# A nanobody against an archaeal GRAM domain-containing protein

The target is a GRAM domain-containing protein from a Thermoplasmata archaeon.

Target sequence: MDEFVLWEGKANLKMGIVKIAGELTITNKKLSFKSLSKEIEIKMRDIIRVEIVKKIIKRIKIETANQQYLFFVPRPENVFSLIKNFAGKKEGL

Starting nanobody, numbered sequentially along its chain: QVQLQESGGGLVQAGGSLRLSCAASGTTDSIVLMGWYRQAPGKEREFVATILFNGFTNYADSVKGRFTISRDNAKNTVYLQMNSLKPEDTAVYYCAVYVSSPGGKGYWGQGTQVTVSS

This is the structural model for those sequences.
Amino acid sequence: MDEFVLWEGKANLKMGIVKIAGELTITNKKLSFKSLSKEIEIKMRDIIRVEIVKKIIKRIKIETANQQYLFFVPRPENVFSLIKNFAGKKEGL
Amino acid sequence: QVQLQESGGGLVQAGGSLRLSCAASGTTDSIVLMGWYRQAPGKEREFVATILFNGFTNYADSVKGRFTISRDNAKNTVYLQMNSLKPEDTAVYYCAVYVSSPGGKGYWGQGTQVTVSS
């Protein structure tokens, strides 16, 4: 199955007390976050849970078996809905 | 099986405008995302713009402020309004859709040529 860029935009990744600004690309197969200091890839099939964490500034929490990621993105409800359509799904089986 | 019909390409002078259309047929499943991609000779196909079923849009940096994507859900049609065109926008423009059916499926149109002369 071909890989399609579905969404691309600026995002902040929260790591502990630090926020890292970068570019987030979402495809039907993965999320790819790239910054000057970090490069992270999260496969859709590895995502076991995605949710919006509703605090002062909403953020998207993505859980895999080994790690959690917190992203600040524009219009988080729309980005959440996009990821929810693909999370945990295997393609081409 | 989804069929995509693109139209609206052509030759235009730099600074001009074109409006691309792409109508999708052949599915009752939800079209999660519709988008436009382009490929110039000798280059890889690149992302231009996408629009979600709920209207959320995203654009490549190279076209922000000049191109506008929109969709008409009643017609299952996506549009790309291209303003302030530059010679570097010259490419074959492809419509694509992604359907949320089990397994997920993406479909490509056959493409429409856009040529921007200086």

All structures and binding effects described here are computed predictions rather than experimental measurements.

## CDR2, CDR3 and the target's helix

Round 1 changes the binder's Phe53 to Lys in CDR2, and predicted affinity stays about the same. Neither residue makes a lasting contact with the target, which may explain why a charged side chain can replace an aromatic one. The starting design remains the template, the best design so far and the basis for the next round.

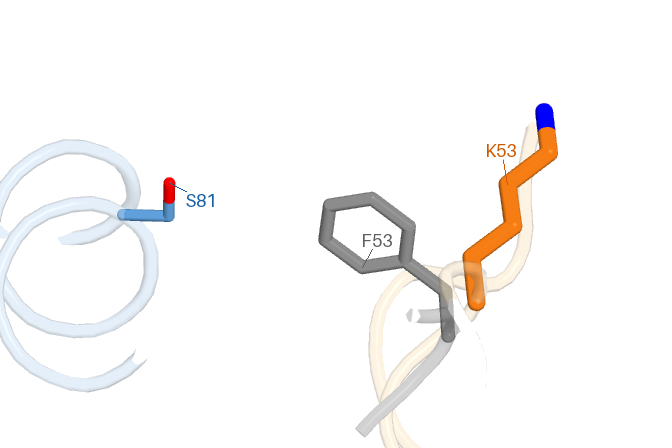
Phe53 to Lys near target Ser81, with the old side chain in gray, the new one in orange and the target in blue. In every panel, a dashed line is a polar contact in that particular model; some don't hold up in repeat predictions, and the text doesn't count them.

Round 2 combines Phe56 to Tyr in CDR2 with Tyr98 to Trp in CDR3. Predicted affinity increases greatly. Phe56 lay against target Asn78; tyrosine keeps that contact, adds packing with Trp7, Arg75 and Val79, and hydrogen-bonds to Trp7, a role its hydroxyl suits. The larger Trp98 retains target Asn28 and Phe86 while reaching Met1, Phe4 and Leu6, a hydrophobic surface suited to a broad ring. Binder Leu33 also gains contact with target Leu82. The substitutions cannot be credited separately, and both enter the template.

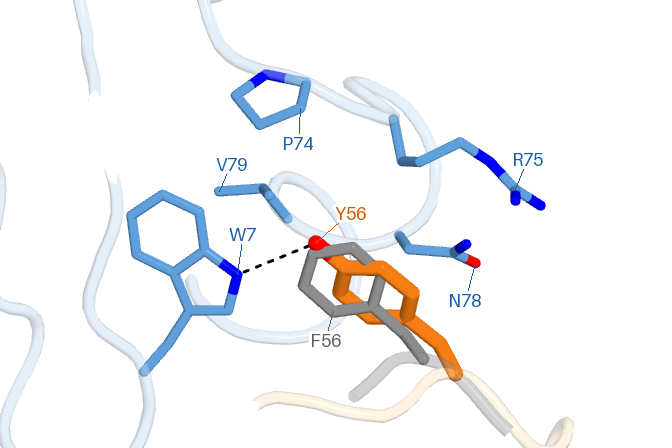
Phe56 to Tyr, with target Trp7, Pro74, Arg75, Asn78 and Val79.

In round 3, Leu52 to Tyr in CDR2 is predicted to impair binding severely. The leucine rests against Asn78 of the target's helix, whereas the variant cannot be placed reliably on the target. A long, rigid tyrosine plausibly does not fit here. Leu52 stays.

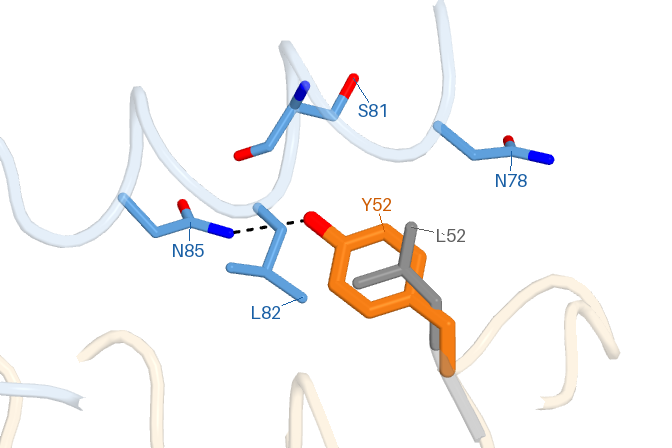
Leu52 to Tyr, with target Asn78, Ser81, Leu82 and Asn85.

Round 4 pairs Asn54 to Ser in CDR2 with Gly104 to Leu in CDR3, and scores about level with the template. The shorter serine loses the hydrogen bond to target Asn78. Leu104 packs against target Phe86, which glycine only grazed, and framework Arg45 picks up target Phe4. Loss and gain may cancel, or both may be small. Neither substitution is kept.

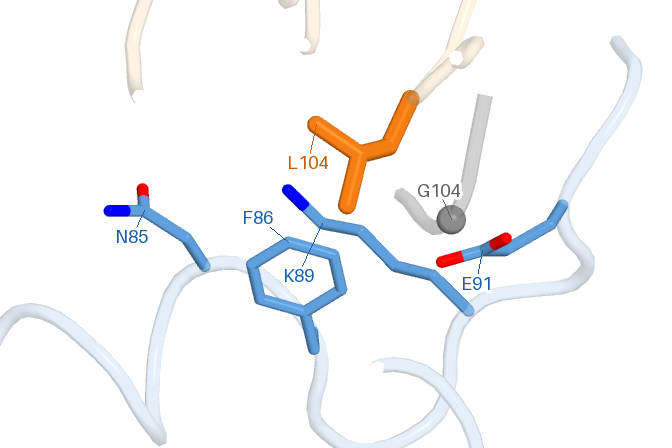
Gly104 to Leu, with the old binder laid onto the new pose and target Asn85, Phe86, Lys89 and Glu91 drawn.

Round 5 introduces Leu33 to Tyr in CDR1 together with Leu52 to Tyr. The variant is predicted to bind far more weakly and is dropped. Leu33 had bridged target Leu6 and Leu82, a good match of aliphatic side chains, but now no dependable complex emerges. Tyr52 alone did as much in round 3, so the effect of Tyr33 remains unknown.

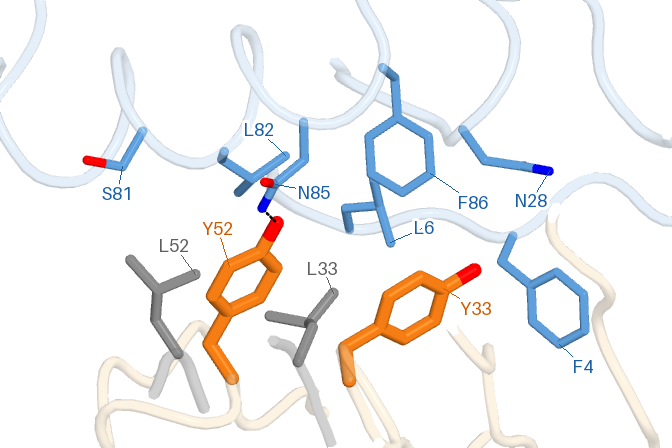
Leu33 to Tyr and Leu52 to Tyr, with target Phe4, Leu6, Asn28, Ser81, Leu82, Asn85 and Phe86.

## CDR2 where strand meets helix

Round 6 makes Leu52 to Ile, Tyr56 to Ala and, in CDR3, Gly103 to Arg. It underperforms the template by a wide margin in silico. Ala56 keeps only target Asn78, giving up the hydrogen bond and the remaining packing. Ile52 merely brushes the helix, and Arg103 skims the target loop from Lys90 to Leu93. Binder Leu33, Asn54 and Trp98 also lose their contacts with Leu82, Asn78 and Leu6, respectively. Removing the ring is a likely contributor, though it is not isolated. The template stands.

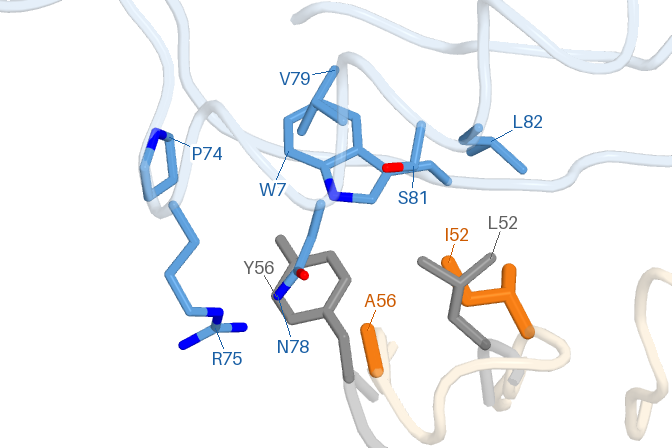
Tyr56 to Ala and Leu52 to Ile, with target Trp7, Pro74, Arg75, Asn78, Val79, Ser81 and Leu82.

In round 7, Tyr56 to Asp, Tyr59 to Val in CDR2 and Gly103 to Ser together score far below the template and are discarded. The binding position becomes uncertain. Tyr59 and Gly103 had little or no contact with the target, so suspicion falls on Asp56, a short, charged residue poorly suited to covering target Trp7 and Val79.

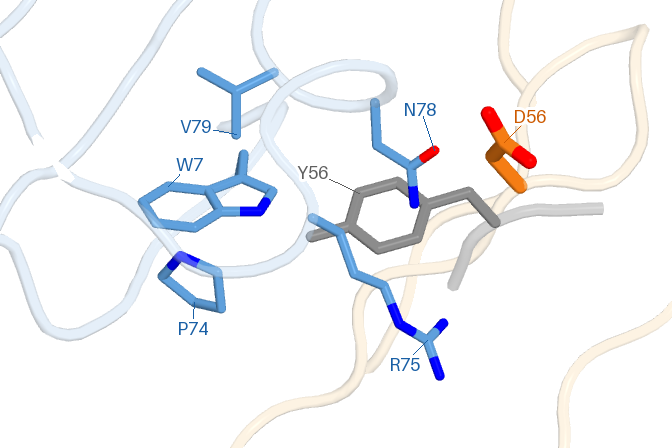
Tyr56 to Asp, with target Trp7, Pro74, Arg75, Asn78 and Val79.

Round 8 combines Leu33 to Ile with Asn58 to Tyr in CDR2, and predicted affinity decreases sharply. In the template, Asn58 lies against target Trp7 and hydrogen-bonds to the backbone of Glu8 on the same strand. The variant has no trustworthy placement. Tyrosine may be too long to make that bond, or the branching of Ile33 may disturb packing with target Leu6 and Leu82. Neither is retained.

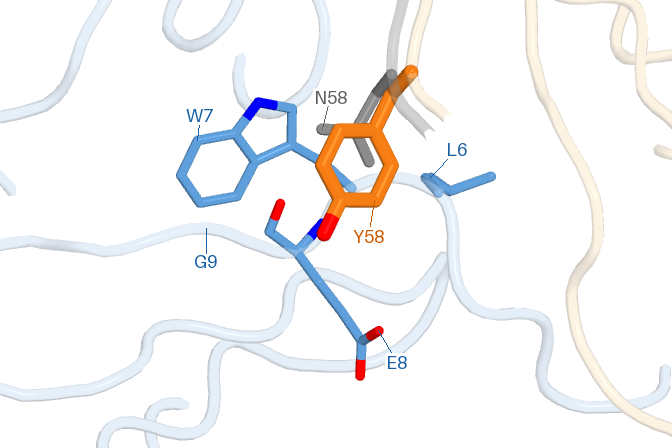
Asn58 to Tyr, with target Leu6, Trp7, Glu8 and Gly9.

Round 9 changes Asn54 to Asp and Asn58 to His. The pair is predicted to bind much more weakly and is set aside. The asparagines had hydrogen-bonded to target Asn78 and the Glu8 backbone, respectively, and without them the model finds no convincing arrangement. Aspartate lacks the amide's donor group and histidine presents its donor differently, so either could contribute.

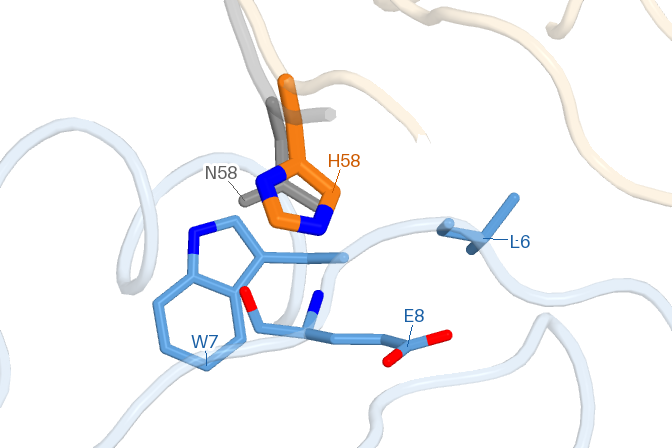
Asn58 to His, with target Leu6, Trp7 and Glu8.

Round 10 brings Tyr56 to Leu and, in CDR3, Gly106 to Glu. This design scores far below the template, which is kept. The modelled complex is too uncertain to read. Gly106 had only grazed target Met1, while Tyr56 was extensively engaged. Leucine offers neither a flat ring nor a hydrogen bond to target Trp7, suggesting that hydrophobicity alone is insufficient, although Glu106 may share responsibility.

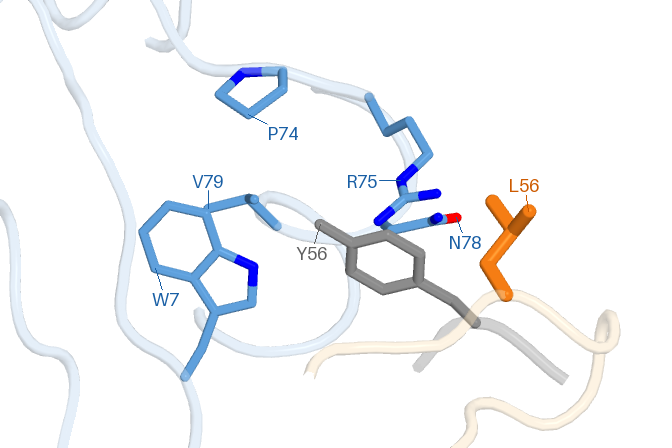
Tyr56 to Leu, with target Trp7, Pro74, Arg75, Asn78 and Val79.

## Around the target's Asn85 and Trp7

Round 11 makes Val32 to Ile in CDR1, with Ser100 to Arg and Gly106 to Asp in CDR3. The combination is predicted to improve binding. Ile32 packs against target Asn85 as valine did, with a slightly larger side chain. Arg100 just reaches Asn85, where serine had no regular partner, and Asp106 brushes target Phe4 rather than Met1. These small shifts do not clearly explain the gain. All three substitutions join the template.

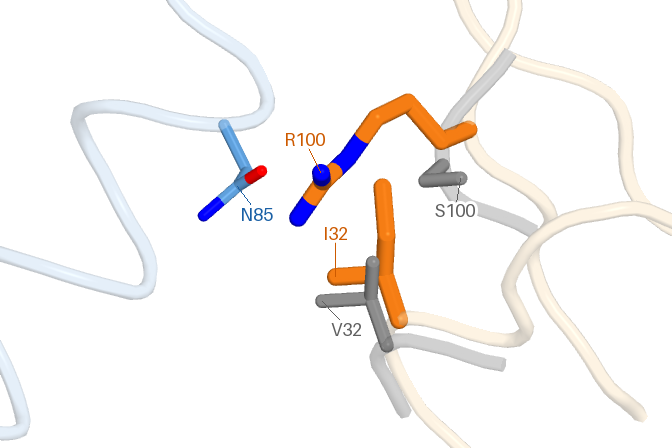
Val32 to Ile and Ser100 to Arg, with target Asn85.

In round 12, Tyr59 to Asp with Arg100 to Phe lowers predicted affinity steeply, and neither is adopted. The old residues had only glancing contacts, Tyr59 with target Glu8 and Arg100 with Asn85, yet the variant cannot be positioned with any assurance. Asp59 might be repelled by Glu8, but the contacts leave the cause open.

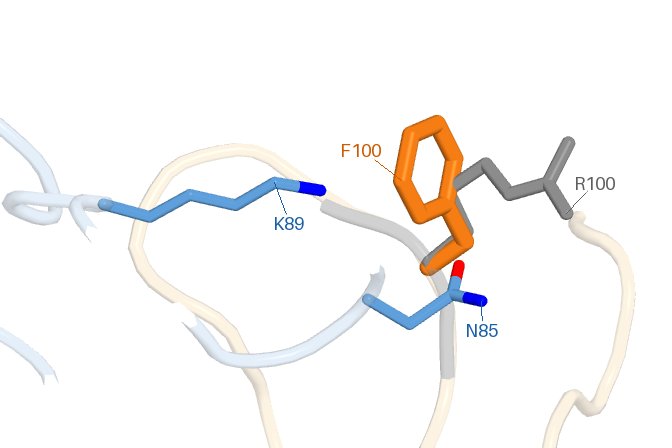
Arg100 to Phe, with the variant laid onto the earlier design's pose and target Asn85 and Lys89 drawn.

Round 13 tests Asn58 to Leu alone. It is predicted to impair binding severely, so Asn58 stays. No reliable binding mode is found. Leucine is close to asparagine in size and shape, but its side chain cannot hydrogen-bond to the backbone of target Glu8. This isolated substitution suggests that the amide matters, consistent with rounds 8 and 9.

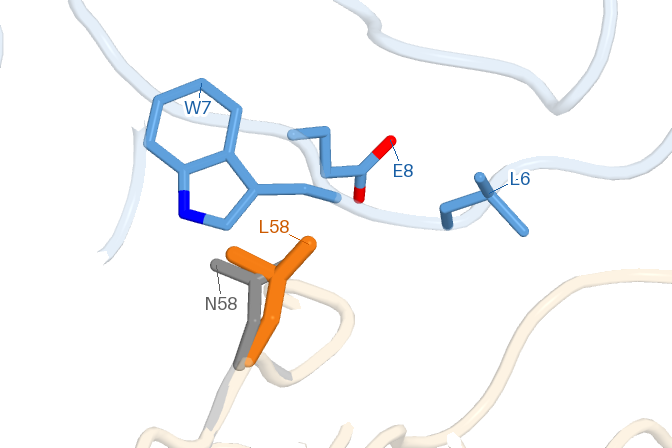
Asn58 to Leu, with the variant laid onto the earlier design's pose and target Leu6, Trp7 and Glu8 drawn.

## CDR3 and the surface around the target's Phe86

Round 14 reverts Ile32 to Val and Trp98 to Tyr, and adds Ser101 to Asn in CDR3. The variant heavily underperforms the template in silico and is dropped. Its placement is unresolved. Ser101 had no consistent contact, and valine had earlier packed against target Asn85 just as isoleucine does. That leaves the smaller ring at 98 as the likeliest cause, since tryptophan spans target Phe4, Leu6 and Phe86, but it is not tested alone.

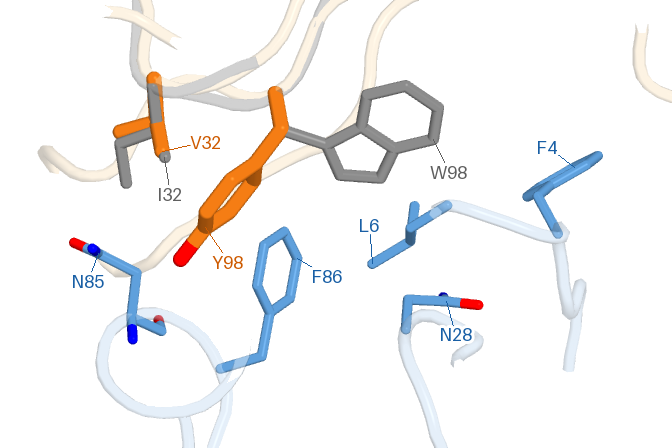
Trp98 to Tyr and Ile32 to Val, with the variant laid onto the earlier design's pose and target Phe4, Leu6, Asn28, Asn85 and Phe86 drawn.

Round 15 changes only Gly104 to Val, and the design is predicted to bind more tightly. Glycine made no sustained contact, whereas valine packs against target Phe86. The added hydrophobic contact seems to outweigh binder Trp98 losing touch with target Phe4. Leucine also reached Phe86 in round 4, where the accompanying Ser54 may have masked a benefit. Val104 enters the template.

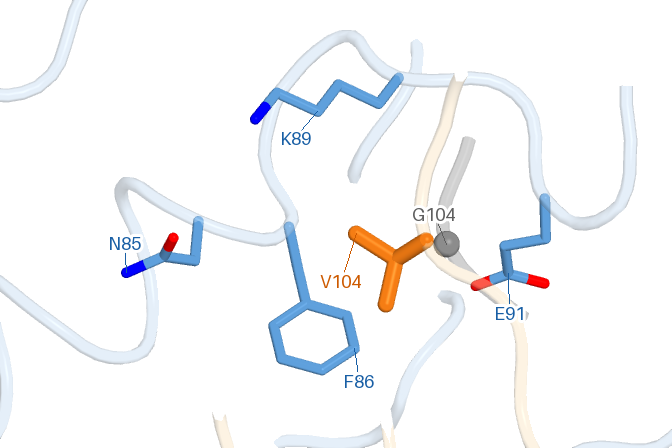
Gly104 to Val, with target Asn85, Phe86, Lys89 and Glu91.

Round 16 pairs Trp98 to Ile with Pro102 to Ala in CDR3, and predicted affinity decreases. Ile98 keeps target Phe86 but trades Leu6 for Phe4, and Ala102 loses proline's faint contact with target Leu93. Elsewhere, binder Asp106 settles against Phe4 while Tyr56 leaves Val79. Isoleucine probably covers this hydrophobic surface less well than tryptophan, though losing proline may also loosen the loop. The template is unchanged.

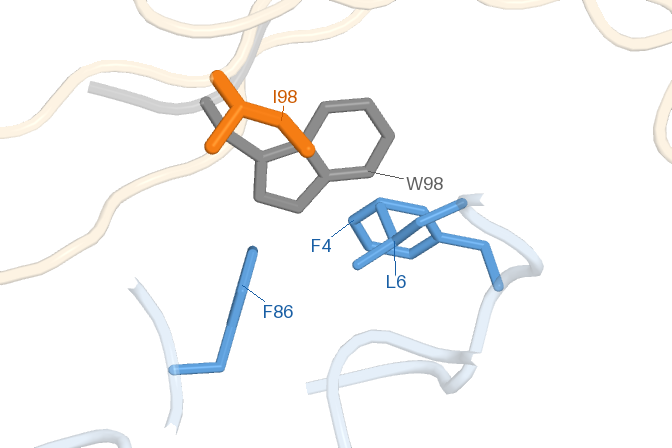
Trp98 to Ile, with target Phe4, Leu6 and Phe86.

## The target's strand and terminal loop

Round 17 combines Asn54 to Asp with Asn58 to Val. It scores far below the template and is not carried forward. Asp54 still hydrogen-bonds to target Asn78. Val58 packs against target Trp7 and Glu8 but loses the backbone hydrogen bond, and binder Leu52 and Tyr56 lose Leu82 and Val79, respectively. Together with round 13, this suggests that packing at 58 cannot replace the bond.

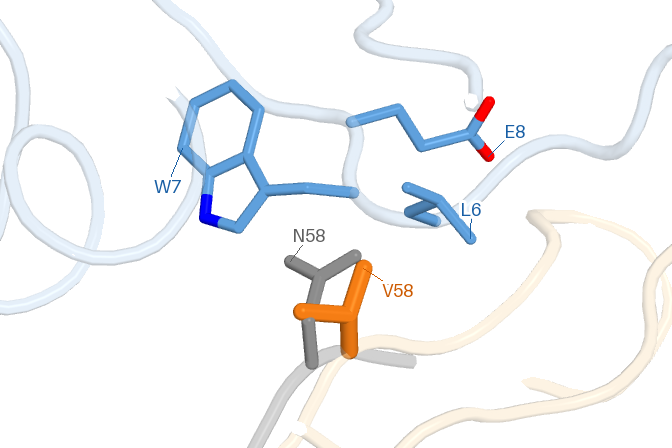
Asn58 to Val, with target Leu6, Trp7 and Glu8.

In round 18, Gly103 to Glu leaves predicted affinity essentially unchanged. Glycine had no stable partner, while glutamate lies against target Lys90 without forming a salt bridge. A contact with a flexible lysine in a loop may simply be worth little. The template keeps Gly103.

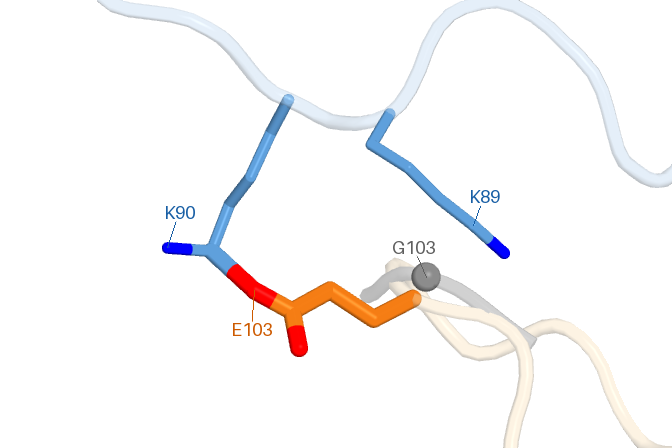
Gly103 to Glu, with target Lys89 and Lys90.

Round 19 makes Tyr56 to His, Asn58 to Asp and Asp106 to Glu. The variant is predicted to bind far more weakly and is discarded. No credible complex is obtained. Asp106 only brushed target Phe4, so the CDR2 substitutions are the stronger suspects. Histidine is smaller than the tyrosine that reaches target Trp7 and Val79, and aspartate replaces the amide with a negative charge beside target Glu8.

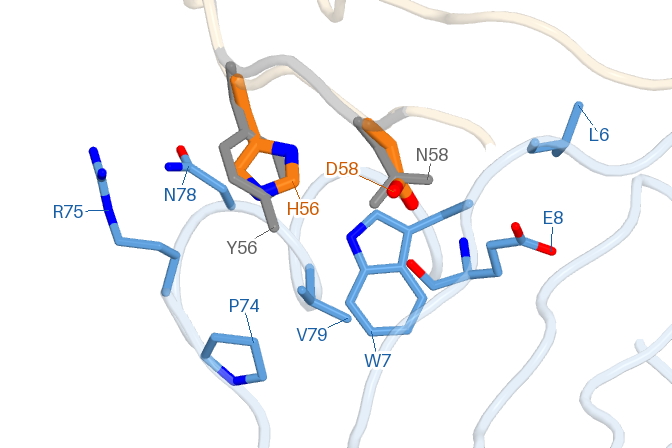
Tyr56 to His and Asn58 to Asp, with the variant laid onto the earlier design's pose and target Leu6, Trp7, Glu8, Pro74, Arg75, Asn78 and Val79 drawn.

## The whole interface

The best design is the template from round 15, carrying Val32 to Ile, Phe56 to Tyr, Tyr98 to Trp, Ser100 to Arg, Gly104 to Val and Gly106 to Asp. It far outperforms the starting design in silico, and its interface is predicted with confidence.

Final sequence: QVQLQESGGGLVQAGGSLRLSCAASGTTDSIILMGWYRQAPGKEREFVATILFNGYTNYADSVKGRFTISRDNAKNTVYLQMNSLKPEDTAVYYCAVWVRSPGVKDYWGQGTQVTVSS

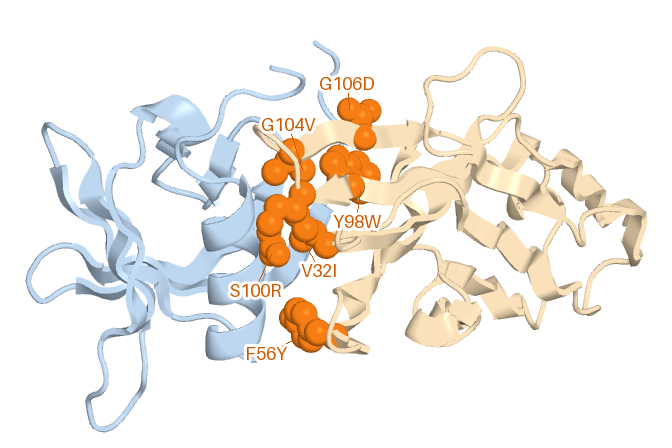
The final complex, with the target pale blue, the binder pale orange and the side chains that differ from the start as orange spheres.

The predictions favor a binder that covers both the target's strand around Leu6 and Trp7 and its helix from Asn78 to Phe86. In CDR2, they favor Tyr56 bridging the two, and Asn58 hydrogen-bonding to the Glu8 backbone. On the hydrophobic surface, they favor a broad Trp98 over Leu6 and Phe86, with a compact hydrophobic residue such as Val104 beside Phe86.

In the final model, binder Leu33 and Leu52 supply aliphatic packing against Leu82, Asn54 hydrogen-bonds to Asn78, and Ile32 and Arg100 engage Asn85, the arginine by a hydrogen bond despite the like charge of nearby target Lys89. Binder Tyr37 and Thr50 bond to the backbone of Val5 and Leu6, while Phe47 and Trp108 cover Val5 and Phe4; these four were never varied.

The predictions argue most directly against tyrosine at 52 and against losing the amide at 58. They also disfavor smaller side chains at 56 and 98, though that evidence comes from combined substitutions. Lysine at 53 and glutamate at 103 appear tolerated but offer no predicted gain.